# Design review: a minibinder against a contact-dependent growth inhibition immunity protein

The target is a contact-dependent growth inhibition system immunity protein from Actinomycetes.

Target sequence: MDDNVDGDLGLTLEAIEKRPWGDAPSDASYLVRTVHRLRRKPIGQLGVEDLRILLGQDVGTEAVLPRALTVLEREPLAEGDYYPGDLLAAVLSLPVAYWQKYPAYADRIERILTTVESMDPETGEDPDDATQSKIQAYRERRSRQ

Starting binder sequence: SEEREEEAALKIYNYLQQLLYRIERGELAESPAVARALAREIERIERNFPIDEFRERKRARRQ

This is the structural model for those sequences.
Amino acid sequence: MDDNVDGDLGLTLEAIEKRPWGDAPSDASYLVRTVHRLRRKPIGQLGVEDLRILLGQDVGTEAVLPRALTVLEREPLAEGDYYPGDLLAAVLSLPVAYWQKYPAYADRIERILTTVESMDPETGEDPDDATQSKIQAYRERRSRQ
Amino acid sequence: SEEREEEAALKIYNYLQQLLYRIERGELAESPAVARALAREIERIERNFPIDEFRERKRARRQ
């Protein structure tokens, strides 16, 4: 047993939630099939795109959000399949209730955003326009609280 | 530009997949005919636009 692990990295969302979804229907869309599959994948093995999909659909968020924040602290503009910062965009689009419930996670987000704002576009990565829009929307929602 | 057009195509494709997911999960009340039409449009995009190549080129430009 690994008692030093941040969350249960060897466990799946299916195990943590104690709720098997089973296999997706054979005629299900790509995202439905993918979400069902990802719920059976050990949390420690979830890649950037896996995290983007789960968080973008608000599936298993309480278990996977710390994983995503750890990734973003190392690589704020981590890119799944679509654009620079698409993982960050998914995280920032989560319901505001998560940040009220977990203010320490909101603090980590603020530090990540400070890092993004300090990046020099000429020498580093530049966030996609979609990511910039999500950052702006997130900040507007936070300022009203 | 060509990069902007590819980027727009990827975002539209991603959006259609998310919309279909929400219908299939019951989060949006739409008819099964609407869901089938969305699935067909996603397939048409896959046939007519080299989505995987757009993703690869986009990643190569980030190197």
């Amino acid at each position: 047993m690994d008692d030093n692990v941040d969350g249960d990295l060897g466990l799946t969302l299916e195990a943590i939630e104690k709720r098997p979804w089973g296999d997706a229907p054979s005629d299900a869309s790509y995202l439905v099939r993918t979400v069902h599959r990802l719920r059976r994948k050990p949390i420690g093995q979830l890649g950037v795109e896996d995290l983007r999909i789960l968080l973008g659909q608000d599936v298993g968020t309480e278990a996977v959000l710390p994983r995503a924040l750890t990734v973003l602290e190392r690589e704020p503009l981590a890119e799944g399949d679509y654009y620079p910062g698409d993982l960050l965009a998914a995280v920032l689009s989560l319901p505001v209730a998560y940040w009220q419930k977990y203010p320490a996670y909101a603090d980590r987000i603020e530090r990540i955003l400070t890092t993004v704002e300090s990046m020099d576009p000429e020498t580093g990565e530049d966030p996609d326009d979609a990511t910039q829009s999500k950052i702006q929307a997130y900040r507007e929602r936070r300022s009203r609280q | 530009s060509e990069e902007r057009e590819e980027e727009a195509a990827l975002k539209i494709y991603n959006y259609l997949q998310q919309l279909l997911y929400r219908i299939e999960r019951g989060e949006l009340a739409e008819s099964p005919a609407v869901a089938r039409a969305l699935a067909r449009e996603i397939e048409r995009i896959e046939r007519n636009f080299p989505i995987d190549e757009f993703r690869e080129r986009k990643r190569a430009r980030r190197q």

Nothing here is measured experimentally; all structures and effects on binding are computational predictions.

Step 1. Lys11 to Arg in the binder's first helix and Arg62 to Lys in its third are together predicted to be deleterious. Both mutations keep a positive charge while changing the shape of the group that carries it. Neither the starting design nor the variant has a reliable placement on the target, so contacts cannot explain the decline. The starting design remains the template, the best design so far, on which each variant is built.

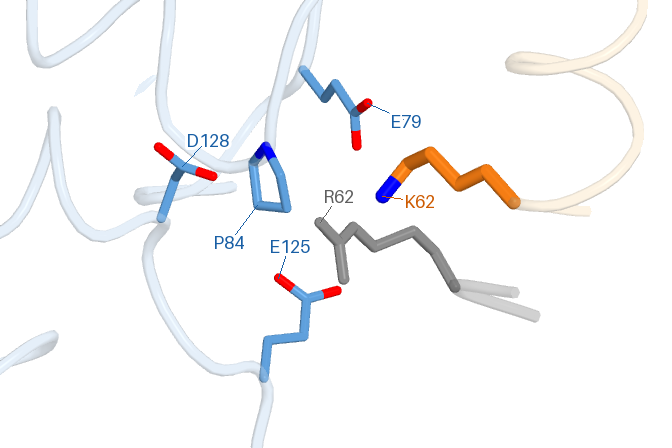
Arg62 to Lys near target Glu79, Pro84, Glu125 and Asp128, with the old side chain in gray, the new one in orange and the target's residues in blue. Each close-up shows one of several predicted models, with close polar atoms joined by dashes; the text counts only contacts that most of the models share.

Step 2. With Lys11 to Arg and Tyr21 to Gly in the first helix, plus Arg47 to Ala in the second, the design ranks lower. Glycine removes an aromatic side chain and tends to loosen a helix, while alanine removes a charge. The binder still lacks a dependable pose, so these remain only possible reasons. The template is unchanged.

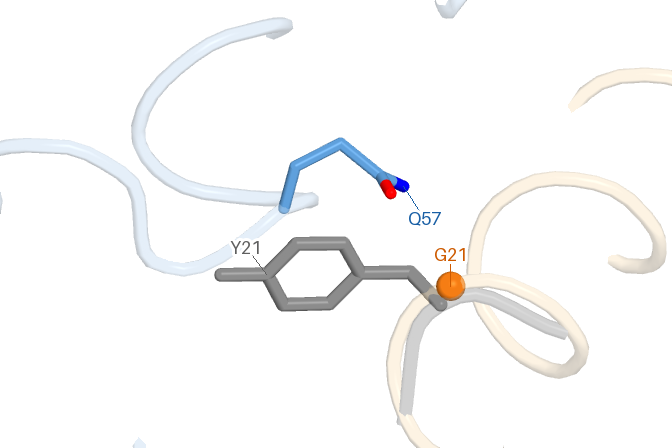
Tyr21 to Gly near target Gln57, with the old binder laid onto the new pose.

Step 3. Gln17 to Asp and Gln18 to Glu in the first helix, with Glu27 to Lys in the following loop, are predicted to be beneficial. A well-defined pose appears for the first time. Asp17 hydrogen bonds to the target's Ser29 and to the backbone of its Leu31, and also rests against Leu31. Glu18 packs on that same leucine, forms a salt bridge with target Arg52 and makes a backbone hydrogen bond to target Gln57. Lys27 only grazes target Asp58, although the charge reversal may ease repulsion there. The new carboxylates plausibly anchor the helix, but their effects are not separated from that of Lys27. All three mutations enter the template.

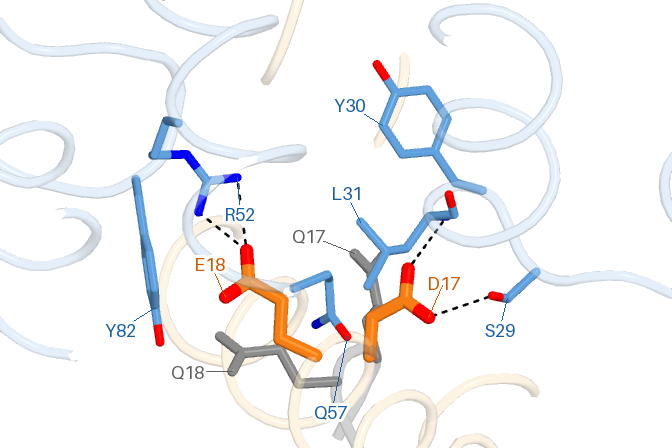
Gln18 to Glu and Gln17 to Asp, with target Ser29, Tyr30, Leu31, Arg52, Gln57 and Tyr82.

Step 4. Leu10 to Asn and Glu18 to Phe, both in the first helix, make the modelled interaction much weaker. In the template, Leu10 lies against target Asp81 and Glu18 pairs with target Arg52; the variant has no trustworthy pose. Phenylalanine cannot form that salt bridge, and asparagine is more polar than leucine and less suited to a helix. Either could contribute, and both are discarded.

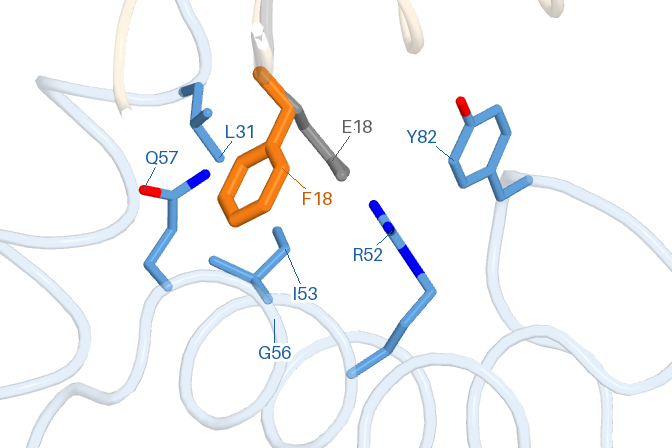
Glu18 to Phe, with the variant laid onto the earlier design's pose beside target Leu31, Arg52, Ile53, Gly56, Gln57 and Tyr82.

Step 5. The first-helix pair Asn14 to Ser and Tyr21 to Arg is predicted to be strongly deleterious. Asn14 in the template hydrogen bonds to the backbone of target Asp81 and touches target Tyr82. Tyr21 covers a largely hydrophobic helical patch formed by the target's Leu31, Val32, Val35 and Gln57. After mutation the pose becomes uncertain. A charged arginine looks like a poor substitute for a ring on that patch, though the shorter serine may share responsibility. The template stays.

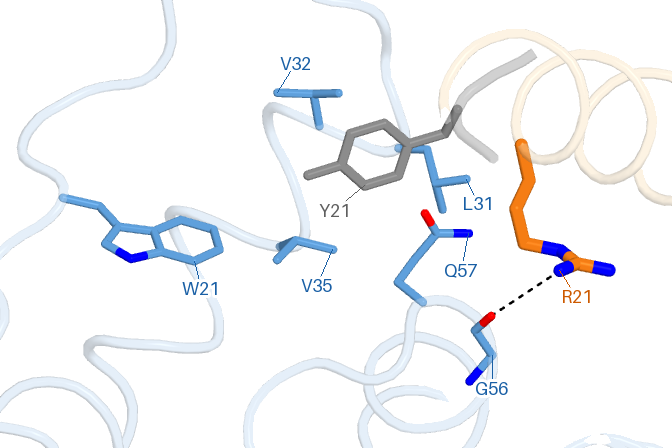
Tyr21 to Arg, with target Trp21, Leu31, Val32, Val35, Gly56 and Gln57.

Step 6. Combining Tyr15 to Leu and Glu18 to Met in the first helix with Arg59 to Met in the third gives a design that ranks far lower. Tyr15 only brushes target Tyr82, but the other two residues have substantial polar roles. Glu18 pairs with target Arg52, while Arg59 hydrogen bonds to target Tyr30 and forms a salt bridge with target Asp81. Methionine offers length without charge, so lost charge pairing in both helices may explain why no clear pose survives. None of the mutations is kept.

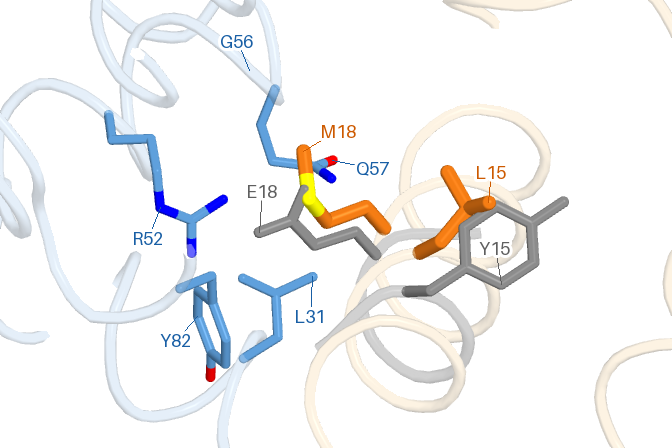
Glu18 to Met and Tyr15 to Leu, with target Leu31, Arg52, Gly56, Gln57 and Tyr82.

Step 7. Arg62 to Tyr, near the end of the third helix, weakens the modelled interaction. The arginine lies against Glu79 in an acidic target loop, whereas the tyrosine variant cannot be placed with confidence. Since this is the only mutation, it suggests that a flexible, positive side chain suits the loop better than a neutral ring, even without a salt bridge. Arg62 stays for now.

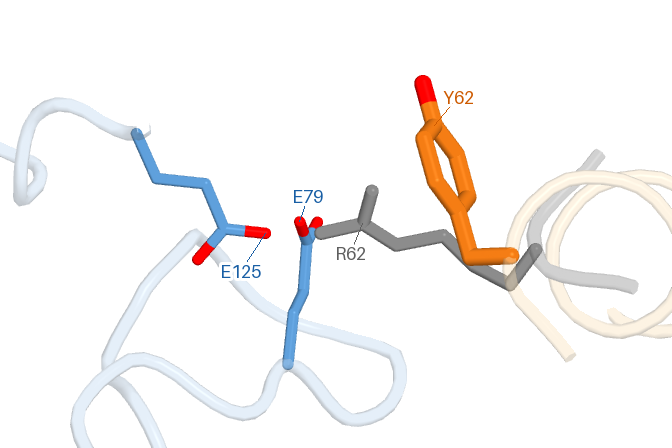
Arg62 to Tyr, with target Glu79 and Glu125.

Step 8. For Tyr21 to Asn together with Arg62 to Lys, the predicted effect is strongly deleterious. The template's contacts, Tyr21 on the patch around target Val32 and Arg62 on target Glu79, give way to an unresolved pose. Lysine preserves the charge at its position, but asparagine is too small and polar to cover what tyrosine covers. That makes position 21 the likelier cause, though it is not tested alone. The pair is set aside.

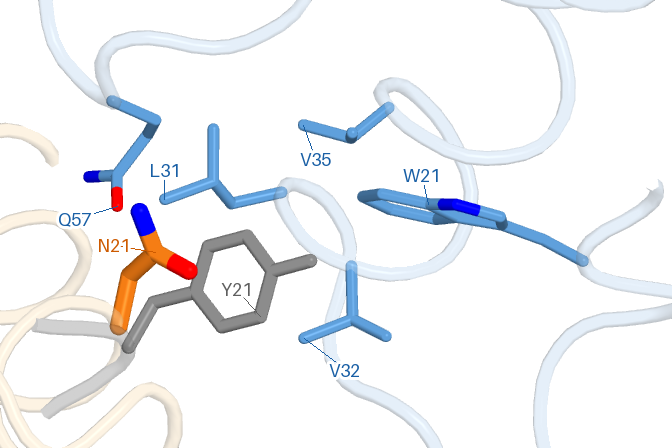
Tyr21 to Asn, with the variant laid onto the earlier design's pose beside target Trp21, Leu31, Val32, Val35 and Gln57.

Step 9. Asp17 to Gln and Arg25 to Leu in the first helix, with Lys27 to Thr in the loop, leave the design ranking much lower. The pose is again unreliable. Glutamine is longer than aspartate and uncharged, so it may fit poorly against the target's Ser29 and Leu31 backbone. Leucine cannot reproduce the hydrogen bond from Arg25 to the backbone of target Gln57, and threonine removes a positive charge near target Asp58. These losses cannot be told apart, and the template keeps all three residues.

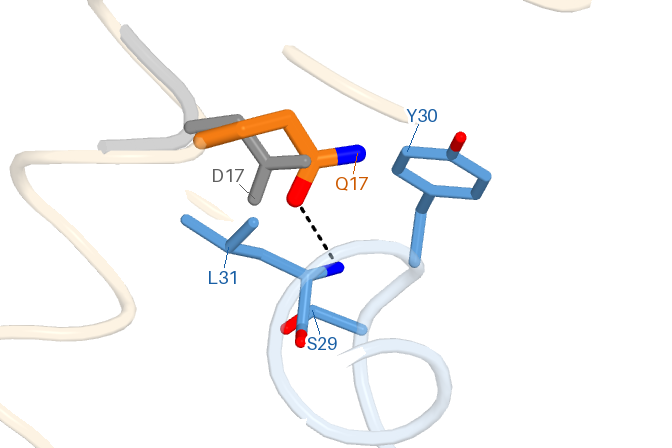
Asp17 to Gln, with target Ser29, Tyr30 and Leu31.

Step 10. Glu18 to Ile, alone in the first helix, makes the modelled interaction far weaker. Glutamate combines packing on target Leu31, a salt bridge to target Arg52 and a backbone hydrogen bond to target Gln57; with isoleucine there is no settled pose. This isolates the position that is also changed in steps 4 and 6. Phenylalanine, methionine and isoleucine differ in shape but all lack a carboxylate, which suggests that hydrophobic contact cannot replace the charge pair. Glu18 is retained.

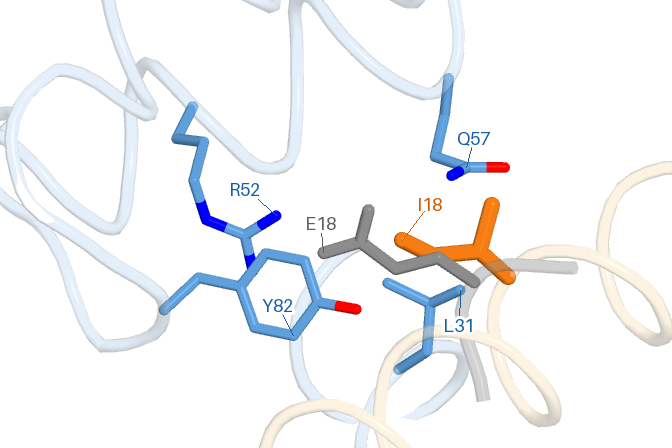
Glu18 to Ile, with target Leu31, Arg52, Gln57 and Tyr82.

Step 11. In the third helix, Arg55 to Ile is predicted to be deleterious. Isoleucine still packs on target Tyr30 but loses the arginine's packing and salt bridge with target Asp81. Binder Leu10 and Asn14 also lose their contacts with Asp81. Elsewhere, binder Tyr13 gains a hydrogen bond to the backbone of target Tyr30, binder Lys58 reaches target Tyr82, and binder Glu7 is no longer close to the like-charged target Glu79. These gains apparently do not offset the looser hold on Asp81, and Arg55 stays.

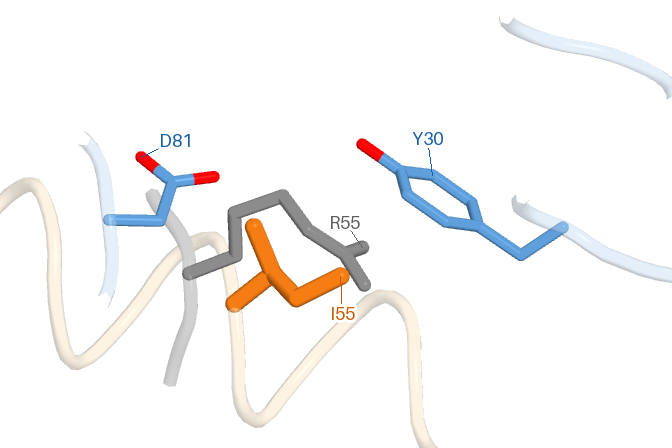
Arg55 to Ile, with target Tyr30 and Asp81.

Step 12. Lys58 to Leu and Arg62 to Lys, both in the third helix, strengthen the modelled interaction. Leu58 keeps the packing on target Asp81 but gives up the contacts with target Glu79. Lys62 takes over the salt bridge to Glu79, which Arg62 only touches, and also packs on Asp81. In the first helix, Leu10 shifts from Asp81 to target Tyr82, and Asn14 gains a hydrogen bond to that tyrosine. Binder Glu7 loses its unfavorable closeness to Glu79, while Lys11 loses a salt bridge to target Asp128.

The pair may fit the acidic loop better by dividing packing and charge pairing between them. Arg62 to Lys also appears in the lower-ranking variants of steps 1 and 8, so it cannot be credited alone. Both mutations join the template.

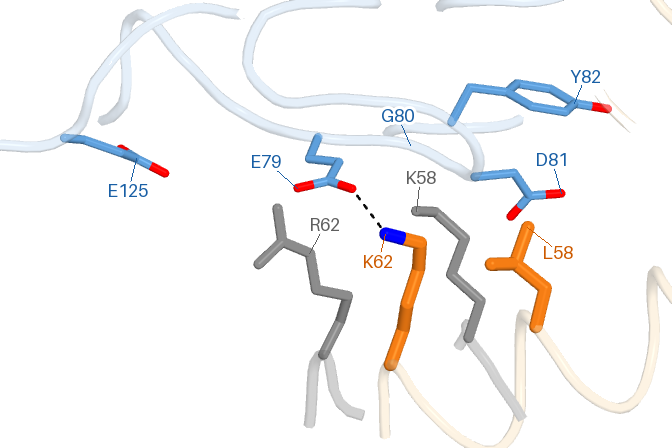
Arg62 to Lys and Lys58 to Leu, with target Glu79, Gly80, Asp81, Tyr82 and Glu125.

Step 13. With Asn14 to Ala in the first helix, the design ranks higher. Alanine keeps the packing on target Tyr82 and loses the hydrogen bond to it, so the contacts alone do not explain the gain. Alanine favors helix formation and avoids burying a polar amide against the ring, either of which could outweigh that bond. This also hints that Tyr21 to Arg is the larger problem in step 5, although serine is not tested alone. Ala14 is carried forward.

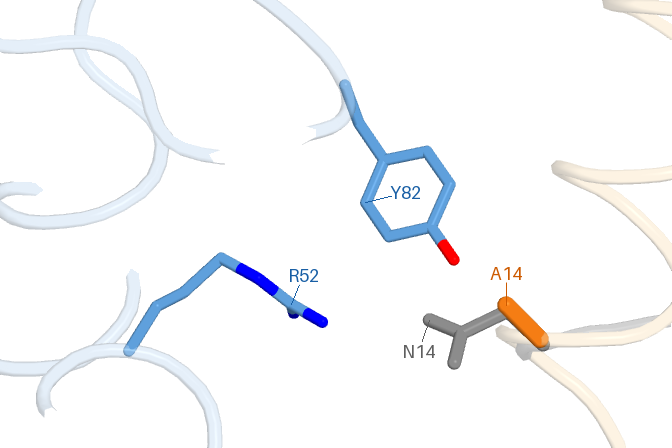
Asn14 to Ala, with target Arg52 and Tyr82.

Step 14. Tyr13 to Ala and Glu18 to Met in the first helix, along with Leu58 to Met in the third, are predicted to be highly deleterious. In the template, Tyr13 has only marginal contact with target Ser29, and Leu58 rests on target Asp81. The variant has no reliable pose. Losing the salt bridge between Glu18 and target Arg52 is the most plausible cause given step 10, so little can be concluded about the other two mutations. The template stands.

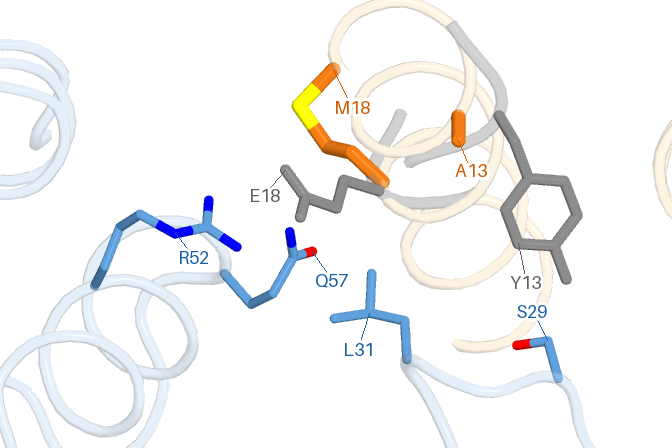
Glu18 to Met and Tyr13 to Ala, with target Ser29, Leu31, Arg52 and Gln57.

Step 15. The modelled interaction gets stronger with Glu43 to Lys in the second helix and Ile51 to Leu in the third. Glu43 has no lasting target contact, whereas Lys43 hydrogen bonds to the backbone of Asp27 in a target loop. A positive charge probably also suits the neighborhood of that aspartate. Position 51 makes no persistent target contact in either form, though it could affect the binder's own packing. Binder Tyr13 now packs on target Tyr30 and hydrogen bonds to its backbone, while Leu10 leaves target Tyr82. Both mutations are adopted, with their separate shares unknown.

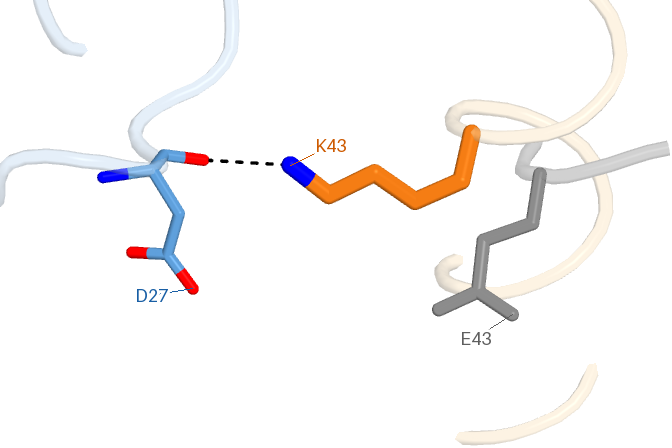
Glu43 to Lys, with target Asp27.

Step 16. Lys11 to Arg in the first helix and Ile45 to Leu in the second are predicted to be roughly neutral. Arginine lies against target Tyr82 just as lysine does, and neither residue at position 45 holds a target contact. Both substitutions conserve side-chain chemistry, which fits the lack of change. The template keeps Lys11 and Ile45.

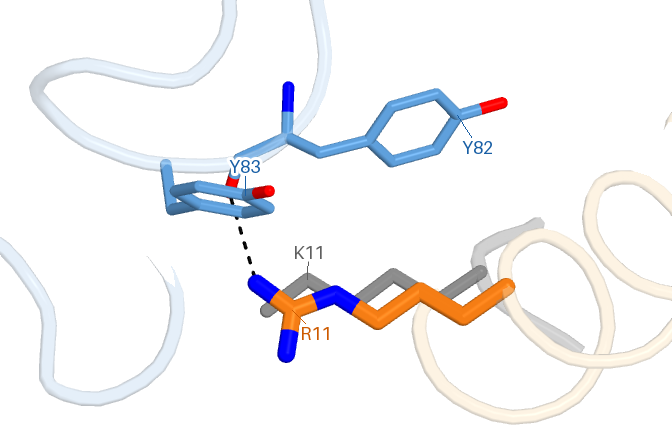
Lys11 to Arg, with target Tyr82 and Tyr83.

The best design overall is the template from step 15, which ranks far higher than the start and has a confidently predicted interface. It carries Asn14 to Ala, Gln17 to Asp, Gln18 to Glu, Glu27 to Lys, Glu43 to Lys, Ile51 to Leu, Lys58 to Leu and Arg62 to Lys.

Final binder sequence: SEEREEEAALKIYAYLDELLYRIERGKLAESPAVARALAREIKRIERNFPLDEFRERLRARKQ

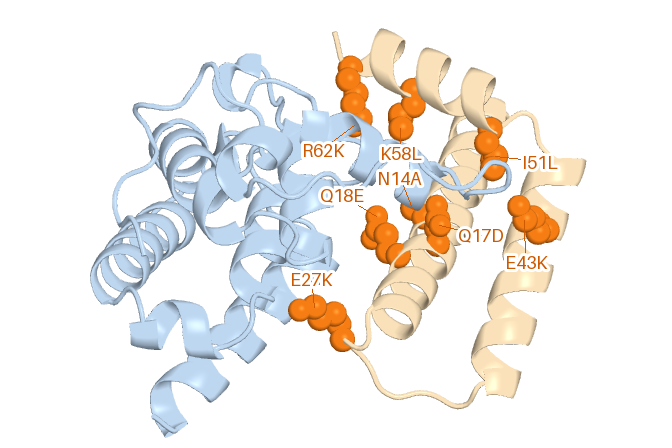
The whole final complex, with the target in pale blue, the binder in pale orange and the side chains that differ from the start as orange spheres.

The predictions favor a first helix that presents two acids and an aromatic ring to the target's helical surface. Binder Glu18, paired with target Arg52, has the firmest support. Binder Asp17 supplies a short hydrogen-bond acceptor for the target's Ser29 and Leu31 backbone, and binder Tyr21 covers the target's Leu31, Val32 and Val35, although neither position is tested alone. A small, helix-forming Ala14 is preferred to asparagine against target Tyr82, where binder position 11 appears to accept lysine or arginine.

Around this core, the models favor mostly positive side chains. The binder's Arg22, Arg25 and Lys43 hydrogen bond to the target backbone at Gly56, Gln57 and Asp27, respectively, and its Lys27 pairs with target Asp58. On the third helix, Arg59 and Lys62 form salt bridges with target Asp81 and Glu79, while Leu58 packs on Asp81. Binder Tyr13, Arg55 and Arg59 all meet target Tyr30.

The predictions argue against a hydrophobic residue at binder position 18, against trading the basic residues at 55 and 62 for isoleucine and tyrosine, and, less directly, against a small or charged replacement for Tyr21.